# Editing an antibody against bovine mitochondrial thioredoxin

Let's begin with a tryptophan, the one just ahead of the paired cysteines that thioredoxins use to reduce disulfides. Our target was the thioredoxin domain of bovine mitochondrial thioredoxin, and our binder was an antibody Fv modelled against the surface around that tryptophan.

The target: TFNIQDGPDFQDRVVNSETPVVVDFHAQWCGPCKILGPRLEKVVAKQHGKVVMAKVDIDDHTDLALEYEVSAVPTVLAMKNGDVVDKFVGIKDEDQLEAFLKKLIG

The starting design: VH: QVQLVQSGAEVKKPGASVKVSCKASGYTFTDYAINWVRQAPGQGLEWMGEIYPSYDYTYYDEKFQGRVTMTRDTSISTAYMELSRLRSDDTAVYYCARRDYLTGGGSDYWGQGTTVTVSS VL: DIQMTQSPSFLSASVGDRVTITCRASQSVSKYLAWYQQKPEKAPKRLIYKASTLDSGVPSRFSGSGSGTEFTLTISSLQPEDFATYYCQQLGGQSHTFGQGTKLEIK

This is the structural model for those sequences.
């Protein structure tokens, strides 16, 4: 799990990643984000490196939120080979997150 | 123009429940959180909780846990707050207010308020 | 929960005065603080969000500052329409609590 620092960081670690990436768009003031974030981190850790998690604070990266059409937090994108292949908004339980990641990993 | 229109005043006995509605218009209902704030006569603002209509998330302040339920019906752009086991100190004006999902800026539009009187 | 303490609770001032209202948080709320004005029998009106951003249509005599645990609302030259009660609200915690309010009255 890593926090995106800027646009070039996002390009390098997410868009150009050889490993599928889940991108968690969040904010400090977002109540549901505080539930989802740790839950997603836990489920990603169980995948033993088959997927990595990137975190984007929308208050620090309004340009990325706009570019990826994030209209609410939390929003999670599933990204593979630089493309968004799935997304959801809001909270998921661990079983739902495992299903979401399984589709991404294969 | 953004509007939040609340249901009318209520008079209740102790032990009863009240359900206040908040109908939104002039914006996309599911793009904003709705929070509920009350104000007892002569007192300050008290945050009760919030709902995110797009995915049915709620969070309630500890003071109201177990007595408050916040719901919504996205088909009619309406949020609801229900407070149960009413006491005389629940007498207050109850406001709904919207807060956007992206800026963390607090509530930009407020309903007109609903007076709930609990006779002791 | 994060506790918000407003000071003063009551302030008496004259038209033209500069006034300052302070909110202190029990723990950091970063910049996520809003200021509201409320007149009798009316809903609150947001003045400032994210500590220092002036809401649309709010006169420039209002300004906000602060970050972390201490925040200030300043009215640089008080006008007759500014006599009201003022509240801060933090959004850094899960509960978005208000300060207890500052009633600003004409001297």
């Amino acid at each position: 799990t890593f926090n995106i620092q800027d646009g070039p960081d996002f390009q390098d670690r997410v868009v150009n990643s050889e490993t599928p990436v889940v991108v968690d768009f969040h904010a400090q003031w977002c109540g549901p984000c505080k539930i989802l974030g740790p839950r997603l981190e836990k489920v990603v850790a169980k995948q033993h490196g088959k997927v990595v998690m990137a975190k984007v604070d929308i208050d620090d990266h309004t340009d990325l939120a706009l570019e990826y059409e994030v209209s609410a937090v939390p929003t999670v994108l599933a990204m593979k080979n630089g493309d968004v292949v799935d997304k959801f908004v809001g909270i998921k339980d661990e079983d739902q997150l495992e299903a979401f990641l399984k589709k991404l990993i294969g | 123009q953004v509007q939040l229109v609340q249901s009318g005043a209520e008079v209740k006995k102790p032990g009863a429940s009240v359900k206040v509605s908040c109908k939104a218009s002039g914006y996309t209902f599911t793009d904003y959180a709705i929070n509920w704030v009350r104000q007892a006569p002569g007192q300050g603002l008290e945050w009760m909780g919030e709902i995110y209509p797009s995915y049915d998330y709620t969070y309630y302040d500890e003071k109201f846990q177990g007595r408050v339920t916040m719901t919504r019906d996205t088909s009619i752009s309406t949020a609801y707050m229900e407070l149960s086991r009413l006491r005389s100190d629940d007498t207050a004006v109850y406001y709904c207010a919207r807060r956007d999902y992206l800026t963390g800026g607090g509530s930009d539009y407020w309903g007109q308020g609903t007076t709930v009187t609990v006779s002791s | 929960d994060i506790q918000m303490t407003q000071s003063p609770s009551f302030l008496s001032a004259s038209v033209g005065d500069r006034v300052t209202i302070t909110c202190r948080a029990s723990q950091s709320v970063s910049k996520y603080l809003a200021w509201y004005q409320q007149k009798p029998e009316k809903a609150p009106k947001r003045l400032i969000y994210k500590a220092s951003t002036l809401d649309s249509g709010v006169p420039s005599r209002f300004s906000g500052s602060g970050s972390g645990t201490e925040f200030t609302l300043t009215i640089s030259s008080l006008q007759p329409e500014d006599f009201a009660t003022y509240y801060c609200q933090q959004l850094g915690g899960q509960s978005h609590t208000f300060g207890q309010g500052t009633k600003l009255e004409i001297k």

Every structure and change in binding you will meet was computed, and none was measured. Numbering runs sequentially along each chain. I'll label antibody residues heavy-chain or light-chain, so unlabelled ones, like our tryptophan, Trp29, are the target's. A script chose the edits, and each candidate was built on and compared with the best design so far, which I'll call the reference.

## Heavy-chain Gly104Tyr

Heavy-chain Gly104, in CDR-H3, only grazed Trp29. Putting tyrosine there was computed to be strongly unfavorable. The candidate could not be placed reliably on the target, perhaps because the loop needed glycine's small size or flexibility.

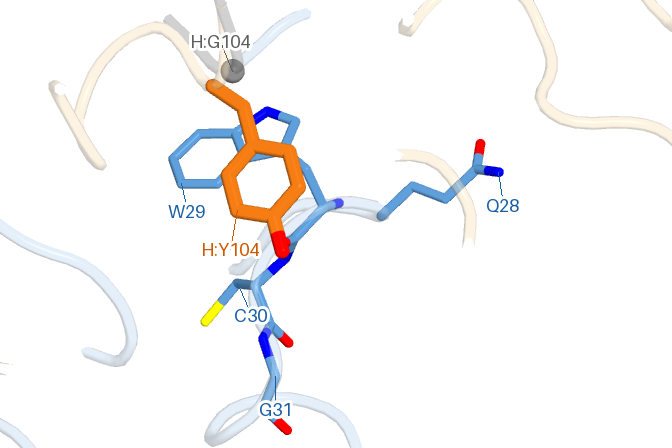
Heavy-chain Gly104Tyr laid onto the reference pose, with the old residue gray, the new one orange, and target Gln28, Trp29, Cys30 and Gly31 blue. In every panel, a dashed line is a polar contact in that particular model; the discussion ignores those that don't recur across predictions.

## Heavy-chain Glu50His

Heavy-chain Glu50, in CDR-H2, had no consistent contact with the target. With histidine, the candidate ranked far lower, and its binding geometry was uncertain. Direct contacts don't explain this; the glutamate may have supported neighboring loops.

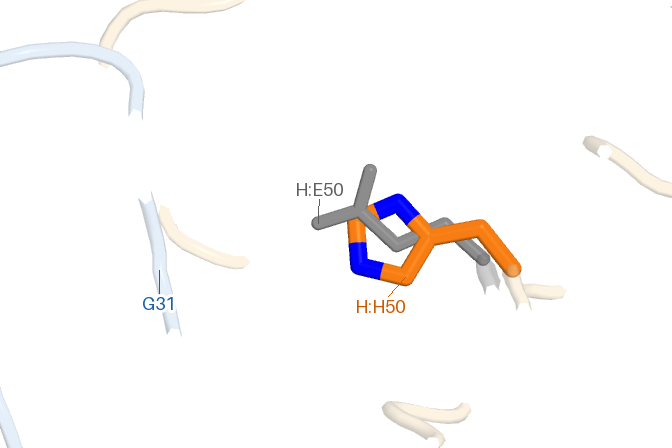
Heavy-chain Glu50His beside target Gly31.

## Heavy-chain Asp100Gly

Heavy-chain Asp100 brushed Trp29. Removing its side chain was predicted to diminish binding. No dependable arrangement emerged, possibly because another glycine left CDR-H3 too mobile.

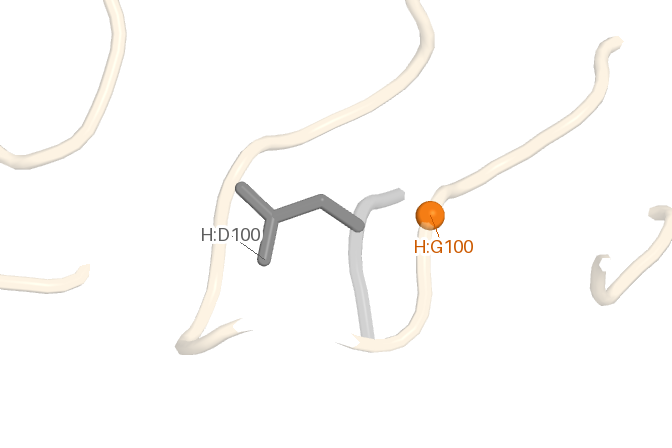
Heavy-chain Asp100Gly, with no target residue near enough to draw.

## Heavy-chain Tyr55Phe and light-chain Gly92Leu

Heavy-chain Tyr55 lay against Pro32, Pro74, Val89 and Gly90 and hydrogen-bonded to the Val73 backbone. Light-chain Gly92 skimmed Gln28 and Lys34. The edited pair ranked higher and became the reference.

The phenylalanine, lacking a hydroxyl, gave up that bond and settled against Pro32, Gly90 and Ile91. The leucine met Gln28, while its backbone hydrogen-bonded to Lys34. A plain ring plausibly suited the nonpolar patch, though we can't divide the credit from this comparison.

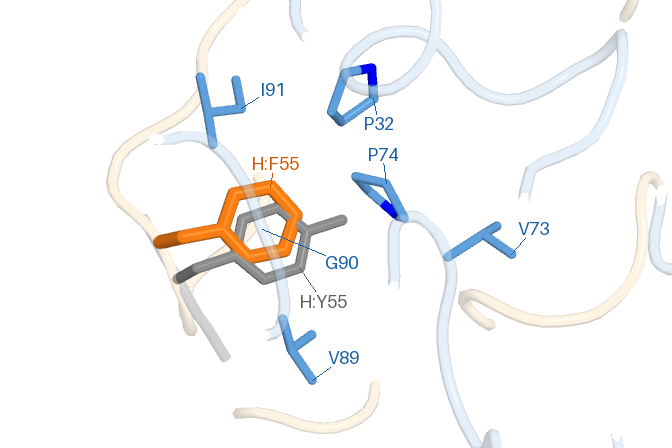
Heavy-chain Tyr55Phe among target Pro32, Val73, Pro74, Val89, Gly90 and Ile91.

## Heavy-chain Gly104Val and light-chain Tyr32Gln

While heavy-chain Gly104 hardly reached Trp29, light-chain Tyr32 rested against Gln28 and Trp29 and hydrogen-bonded to Asp59. Together, these edits were predicted to diminish binding sharply. The complex had no trustworthy geometry. Crowding the loop, losing the ring, or both could have been responsible.

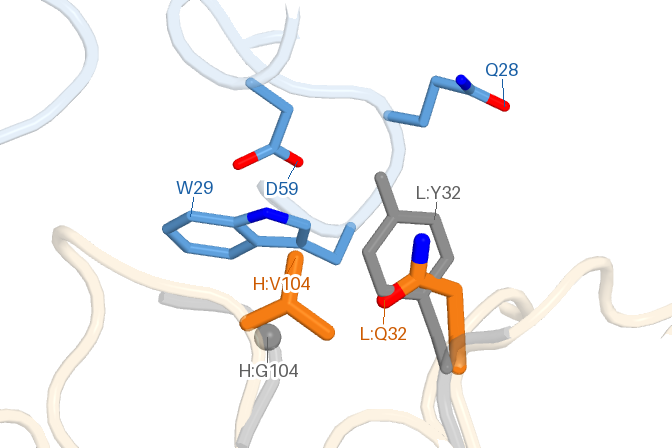
Light-chain Tyr32Gln and heavy-chain Gly104Val on the reference pose, with target Gln28, Trp29 and Asp59.

## Heavy-chain Tyr52Met and Tyr101Ile

Heavy-chain Tyr52 leaned on Pro32. Heavy-chain Tyr101 touched Ala72 and shared a backbone-to-backbone hydrogen bond with Val73. The candidate ranked lower.

Methionine still reached Pro32 and isoleucine still reached Ala72, but the backbone bond disappeared, and heavy-chain Phe55 lost Ile91. Isoleucine branches close to the backbone and may have shifted it, or methionine may have covered the proline less well than a flat ring.

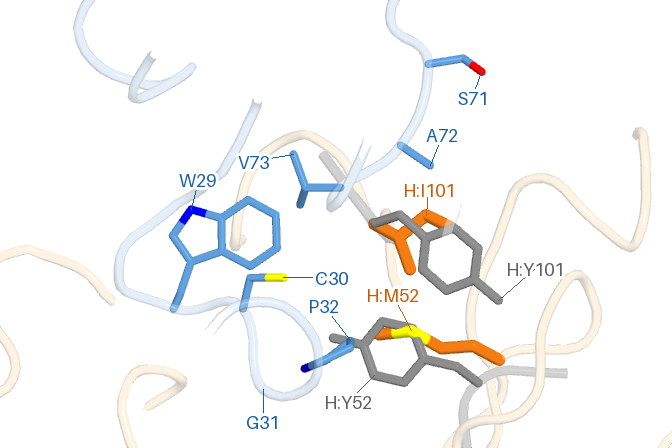
Heavy-chain Tyr52Met and Tyr101Ile near target Trp29, Pro32, Ala72 and Val73.

## Heavy-chain Tyr57Thr

Now consider heavy-chain Tyr57, which spanned Gly31, Pro32, Ile35 and Ile91. Threonine here was computed to be highly unfavorable. It gave no convincing complex, and was probably too short to bridge that nonpolar surface.

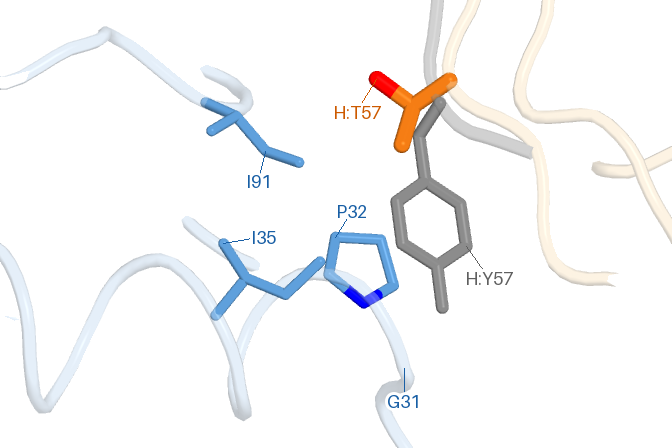
Heavy-chain Tyr57Thr on the reference pose, with target Gly31, Pro32, Ile35 and Ile91.

## Heavy-chain Tyr57His

What about histidine in place of that same tyrosine, over Gly31, Pro32, Ile35 and Ile91? This candidate ranked far lower too, with its placement unresolved. Apparently a smaller, more polar ring could not supply the same hydrophobic cover.

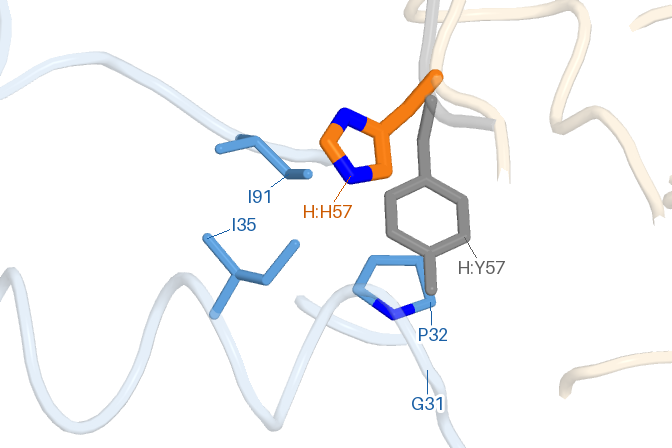
Heavy-chain Tyr57His on the reference pose, facing target Gly31, Pro32, Ile35 and Ile91.

## Heavy-chain Tyr52Arg, Phe55His and Tyr57Glu

All three original rings met Pro32, and between them they also covered Gly31, Ile35, Gly90 and Ile91. Replacing them was predicted to diminish binding greatly. No reliable pose was found. Charged and polar groups are costly to bury against nonpolar surface, although losing heavy-chain Tyr57 alone might have sufficed.

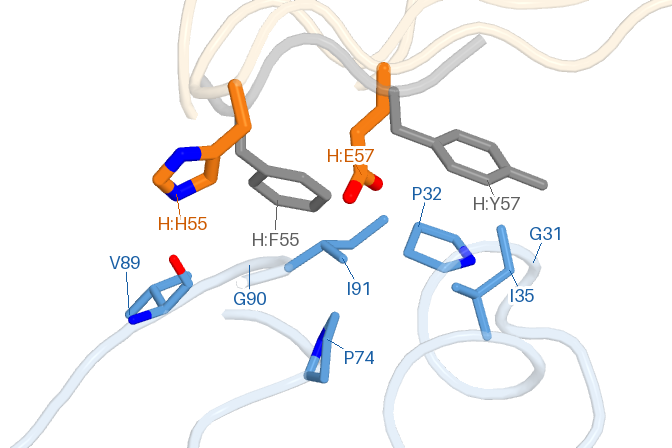
Heavy-chain Phe55His and Tyr57Glu on the reference pose, near target Pro32, Ile35, Pro74 and Ile91.

## Heavy-chain Tyr101Ser, Leu102Val and Gly104Lys

Back in CDR-H3, heavy-chain Tyr101 engaged Ala72 and the Val73 backbone, heavy-chain Leu102 contacted Ile58, Ser71 and Ala72, and heavy-chain Gly104 grazed Trp29. The combination was computed to be unfavorable.

Serine touched Trp29 instead, without the backbone bond; valine fell short of Ile58; and lysine found no steady partner. Heavy-chain Arg99 gained packing against Trp29. The loop seemingly rearranged, but no single edit can take the blame.

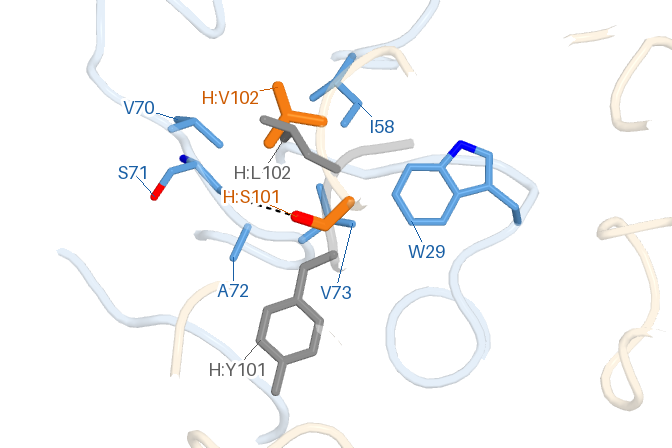
Heavy-chain Tyr101Ser and Leu102Val with target Trp29, Ile58, Ser71, Ala72 and Val73.

## Heavy-chain Tyr57Ser

Here serine replaced the tyrosine lying across Gly31, Pro32, Ile35 and Ile91. The result ranked far below the reference and lacked a well-defined pose. Taken with threonine and histidine, it suggested that this patch called for a large, mostly hydrophobic side chain.

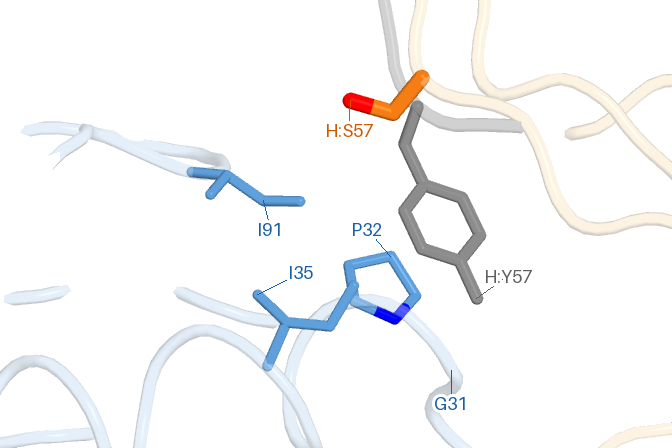
Heavy-chain Tyr57Ser on the reference pose, beside target Gly31, Pro32, Ile35 and Ile91.

## Light-chain Tyr32Ser

Light-chain Tyr32, you'll recall, contacted Gln28 and Trp29 and bonded to Asp59. Serine was predicted to diminish binding severely, and left the antibody's position in doubt. It kept a hydroxyl but presumably lacked both the reach for Asp59 and the surface for Trp29. Losing this ring could also account for the earlier glutamine result.

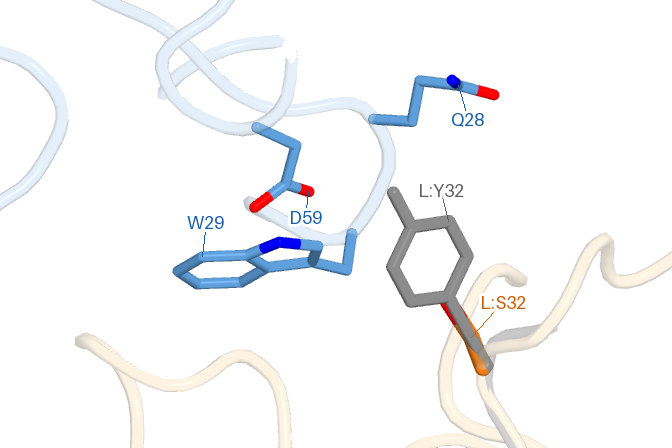
Light-chain Tyr32Ser on the reference pose, with target Gln28, Trp29 and Asp59.

## Heavy-chain Tyr101Leu

Heavy-chain Tyr101 sat against Ala72, its backbone bonded to that of Val73. Leucine was predicted to boost binding, and the edit was carried forward.

Both interactions survived, although light-chain Leu92 lost its bond to Lys34. Notice that the isoleucine and serine candidates had lacked the Val73 bond. Leucine, nonpolar and branched farther out than isoleucine, may have fitted without disturbing the backbone. The contacts don't show why it outranked tyrosine.

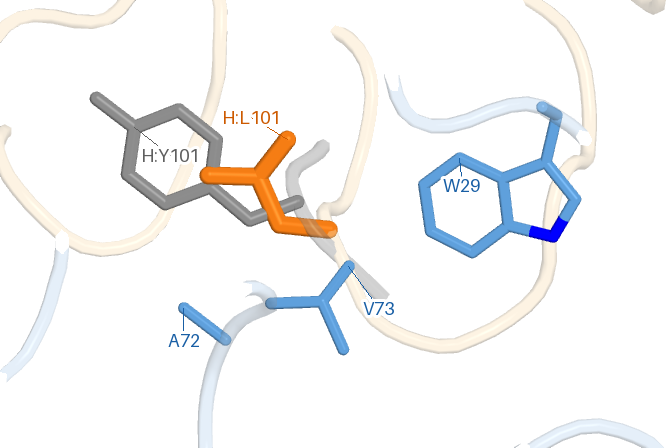
Heavy-chain Tyr101Leu near target Trp29, Ala72 and Val73.

## Light-chain Leu92Gly

Light-chain Leu92 rested on Gln28. Restoring glycine left the ranking essentially unchanged, so the reference kept leucine. The glycine backbone hydrogen-bonded to Gln28, light-chain Gln94 picked up Lys34, and heavy-chain Leu102 lost Ala72. These shifts may have cancelled out, which hints that heavy-chain Tyr55Phe drove the earlier paired gain.

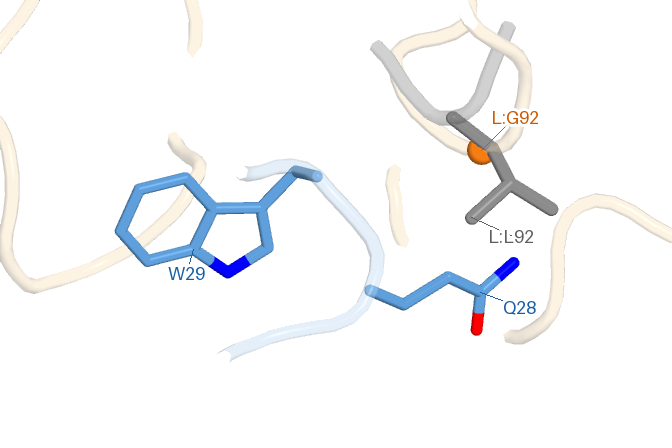
Light-chain Leu92Gly beside target Gln28 and Trp29.

## Heavy-chain Asp31Asn, light-chain Leu91Gln and Leu92Asp

Heavy-chain Asp31 skimmed Ser71 and Ala72, light-chain Leu91 brushed Trp29, and light-chain Leu92 contacted Gln28. These edits were computed to be favorable, and all three entered the reference.

Asparagine now hydrogen-bonded to Ser71, and aspartate both touched and hydrogen-bonded to Gln28. Glutamine remained marginal at Trp29, while heavy-chain Leu102 lost Ala72. Giving polar target residues polar partners was a likely benefit, though no edit was isolated.

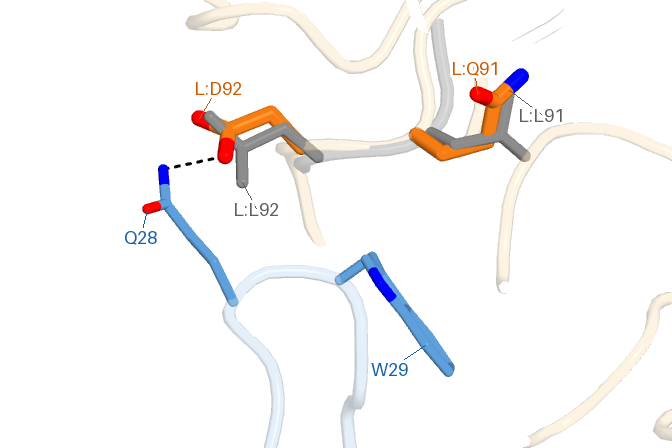
Light-chain Leu91Gln and Leu92Asp with target Gln28 and Trp29.

## Heavy-chain Arg99Gln

Heavy-chain Arg99 made only glancing contact with Trp29. With glutamine, the candidate ranked higher and became the reference. The contact stayed just as faint, so it offers no explanation; shedding a bulky, charged group may have eased the base of CDR-H3.

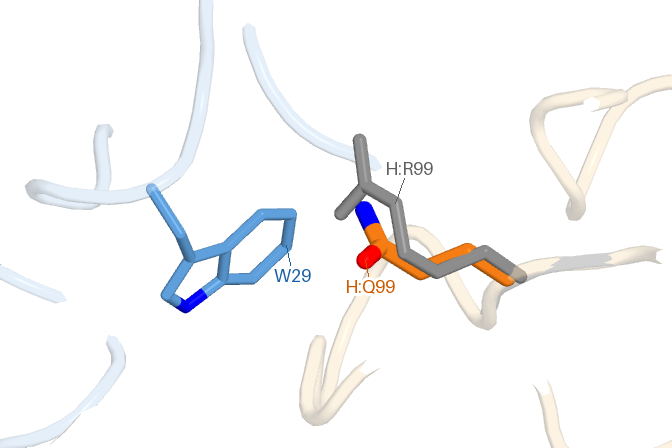
Heavy-chain Arg99Gln near target Trp29.

## Heavy-chain Tyr52Thr

Heavy-chain Tyr52 lay against Pro32. The edit to threonine was computed to be unfavorable. The shorter side chain scarcely reached the proline, and heavy-chain Asn31 lost its Ser71 bond, though heavy-chain Leu102 gained Val70. Aromatic faces pair well with proline, a preference that would also fit the methionine and arginine candidates.

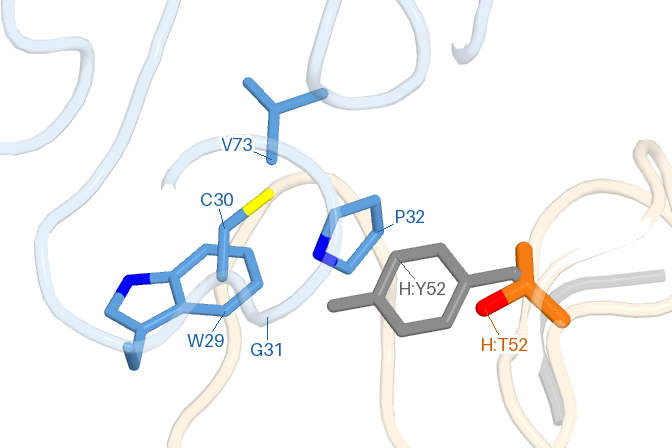
Heavy-chain Tyr52Thr with target Trp29, Cys30, Gly31, Pro32 and Val73.

## The edits carried forward

The best design combined heavy-chain Asp31Asn, Tyr55Phe, Arg99Gln and Tyr101Leu with light-chain Leu91Gln and Gly92Asp. It ranked far higher than the start, and its confidently predicted interface included a salt bridge from light-chain Lys50 to Asp59.

Its sequence: VH: QVQLVQSGAEVKKPGASVKVSCKASGYTFTNYAINWVRQAPGQGLEWMGEIYPSFDYTYYDEKFQGRVTMTRDTSISTAYMELSRLRSDDTAVYYCARQDLLTGGGSDYWGQGTTVTVSS VL: DIQMTQSPSFLSASVGDRVTITCRASQSVSKYLAWYQQKPEKAPKRLIYKASTLDSGVPSRFSGSGSGTEFTLTISSLQPEDFATYYCQQQDGQSHTFGQGTKLEIK

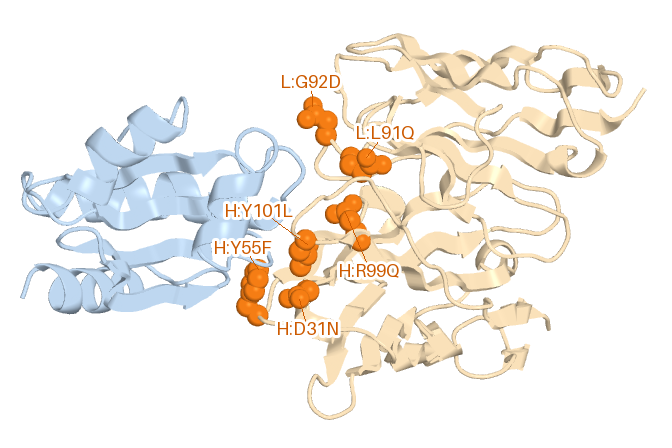
The whole final complex, target pale blue and binder pale orange, with side chains changed from the start as orange spheres.

So what did this target want? The predictions favored aromatic cover around Pro32: tyrosines at heavy-chain 52 and especially 57, with phenylalanine at heavy-chain 55. They also strongly favored light-chain Tyr32, which could lie against Trp29 while bonding to Asp59.

Along Ser71 to Val73, they favored leucine at heavy-chain 101 with its backbone bond intact, beside the retained heavy-chain Leu102. Hydrogen-bonding side chains at heavy-chain 31 and light-chain 92 were favored as part of a group, and glutamine at heavy-chain 99 on its own.

What should you avoid? The predictions argued against trading those rings for small or charged residues, adding bulk at heavy-chain Gly104, and assuming that residues with little target contact, such as heavy-chain Glu50 and Asp100, were free to change.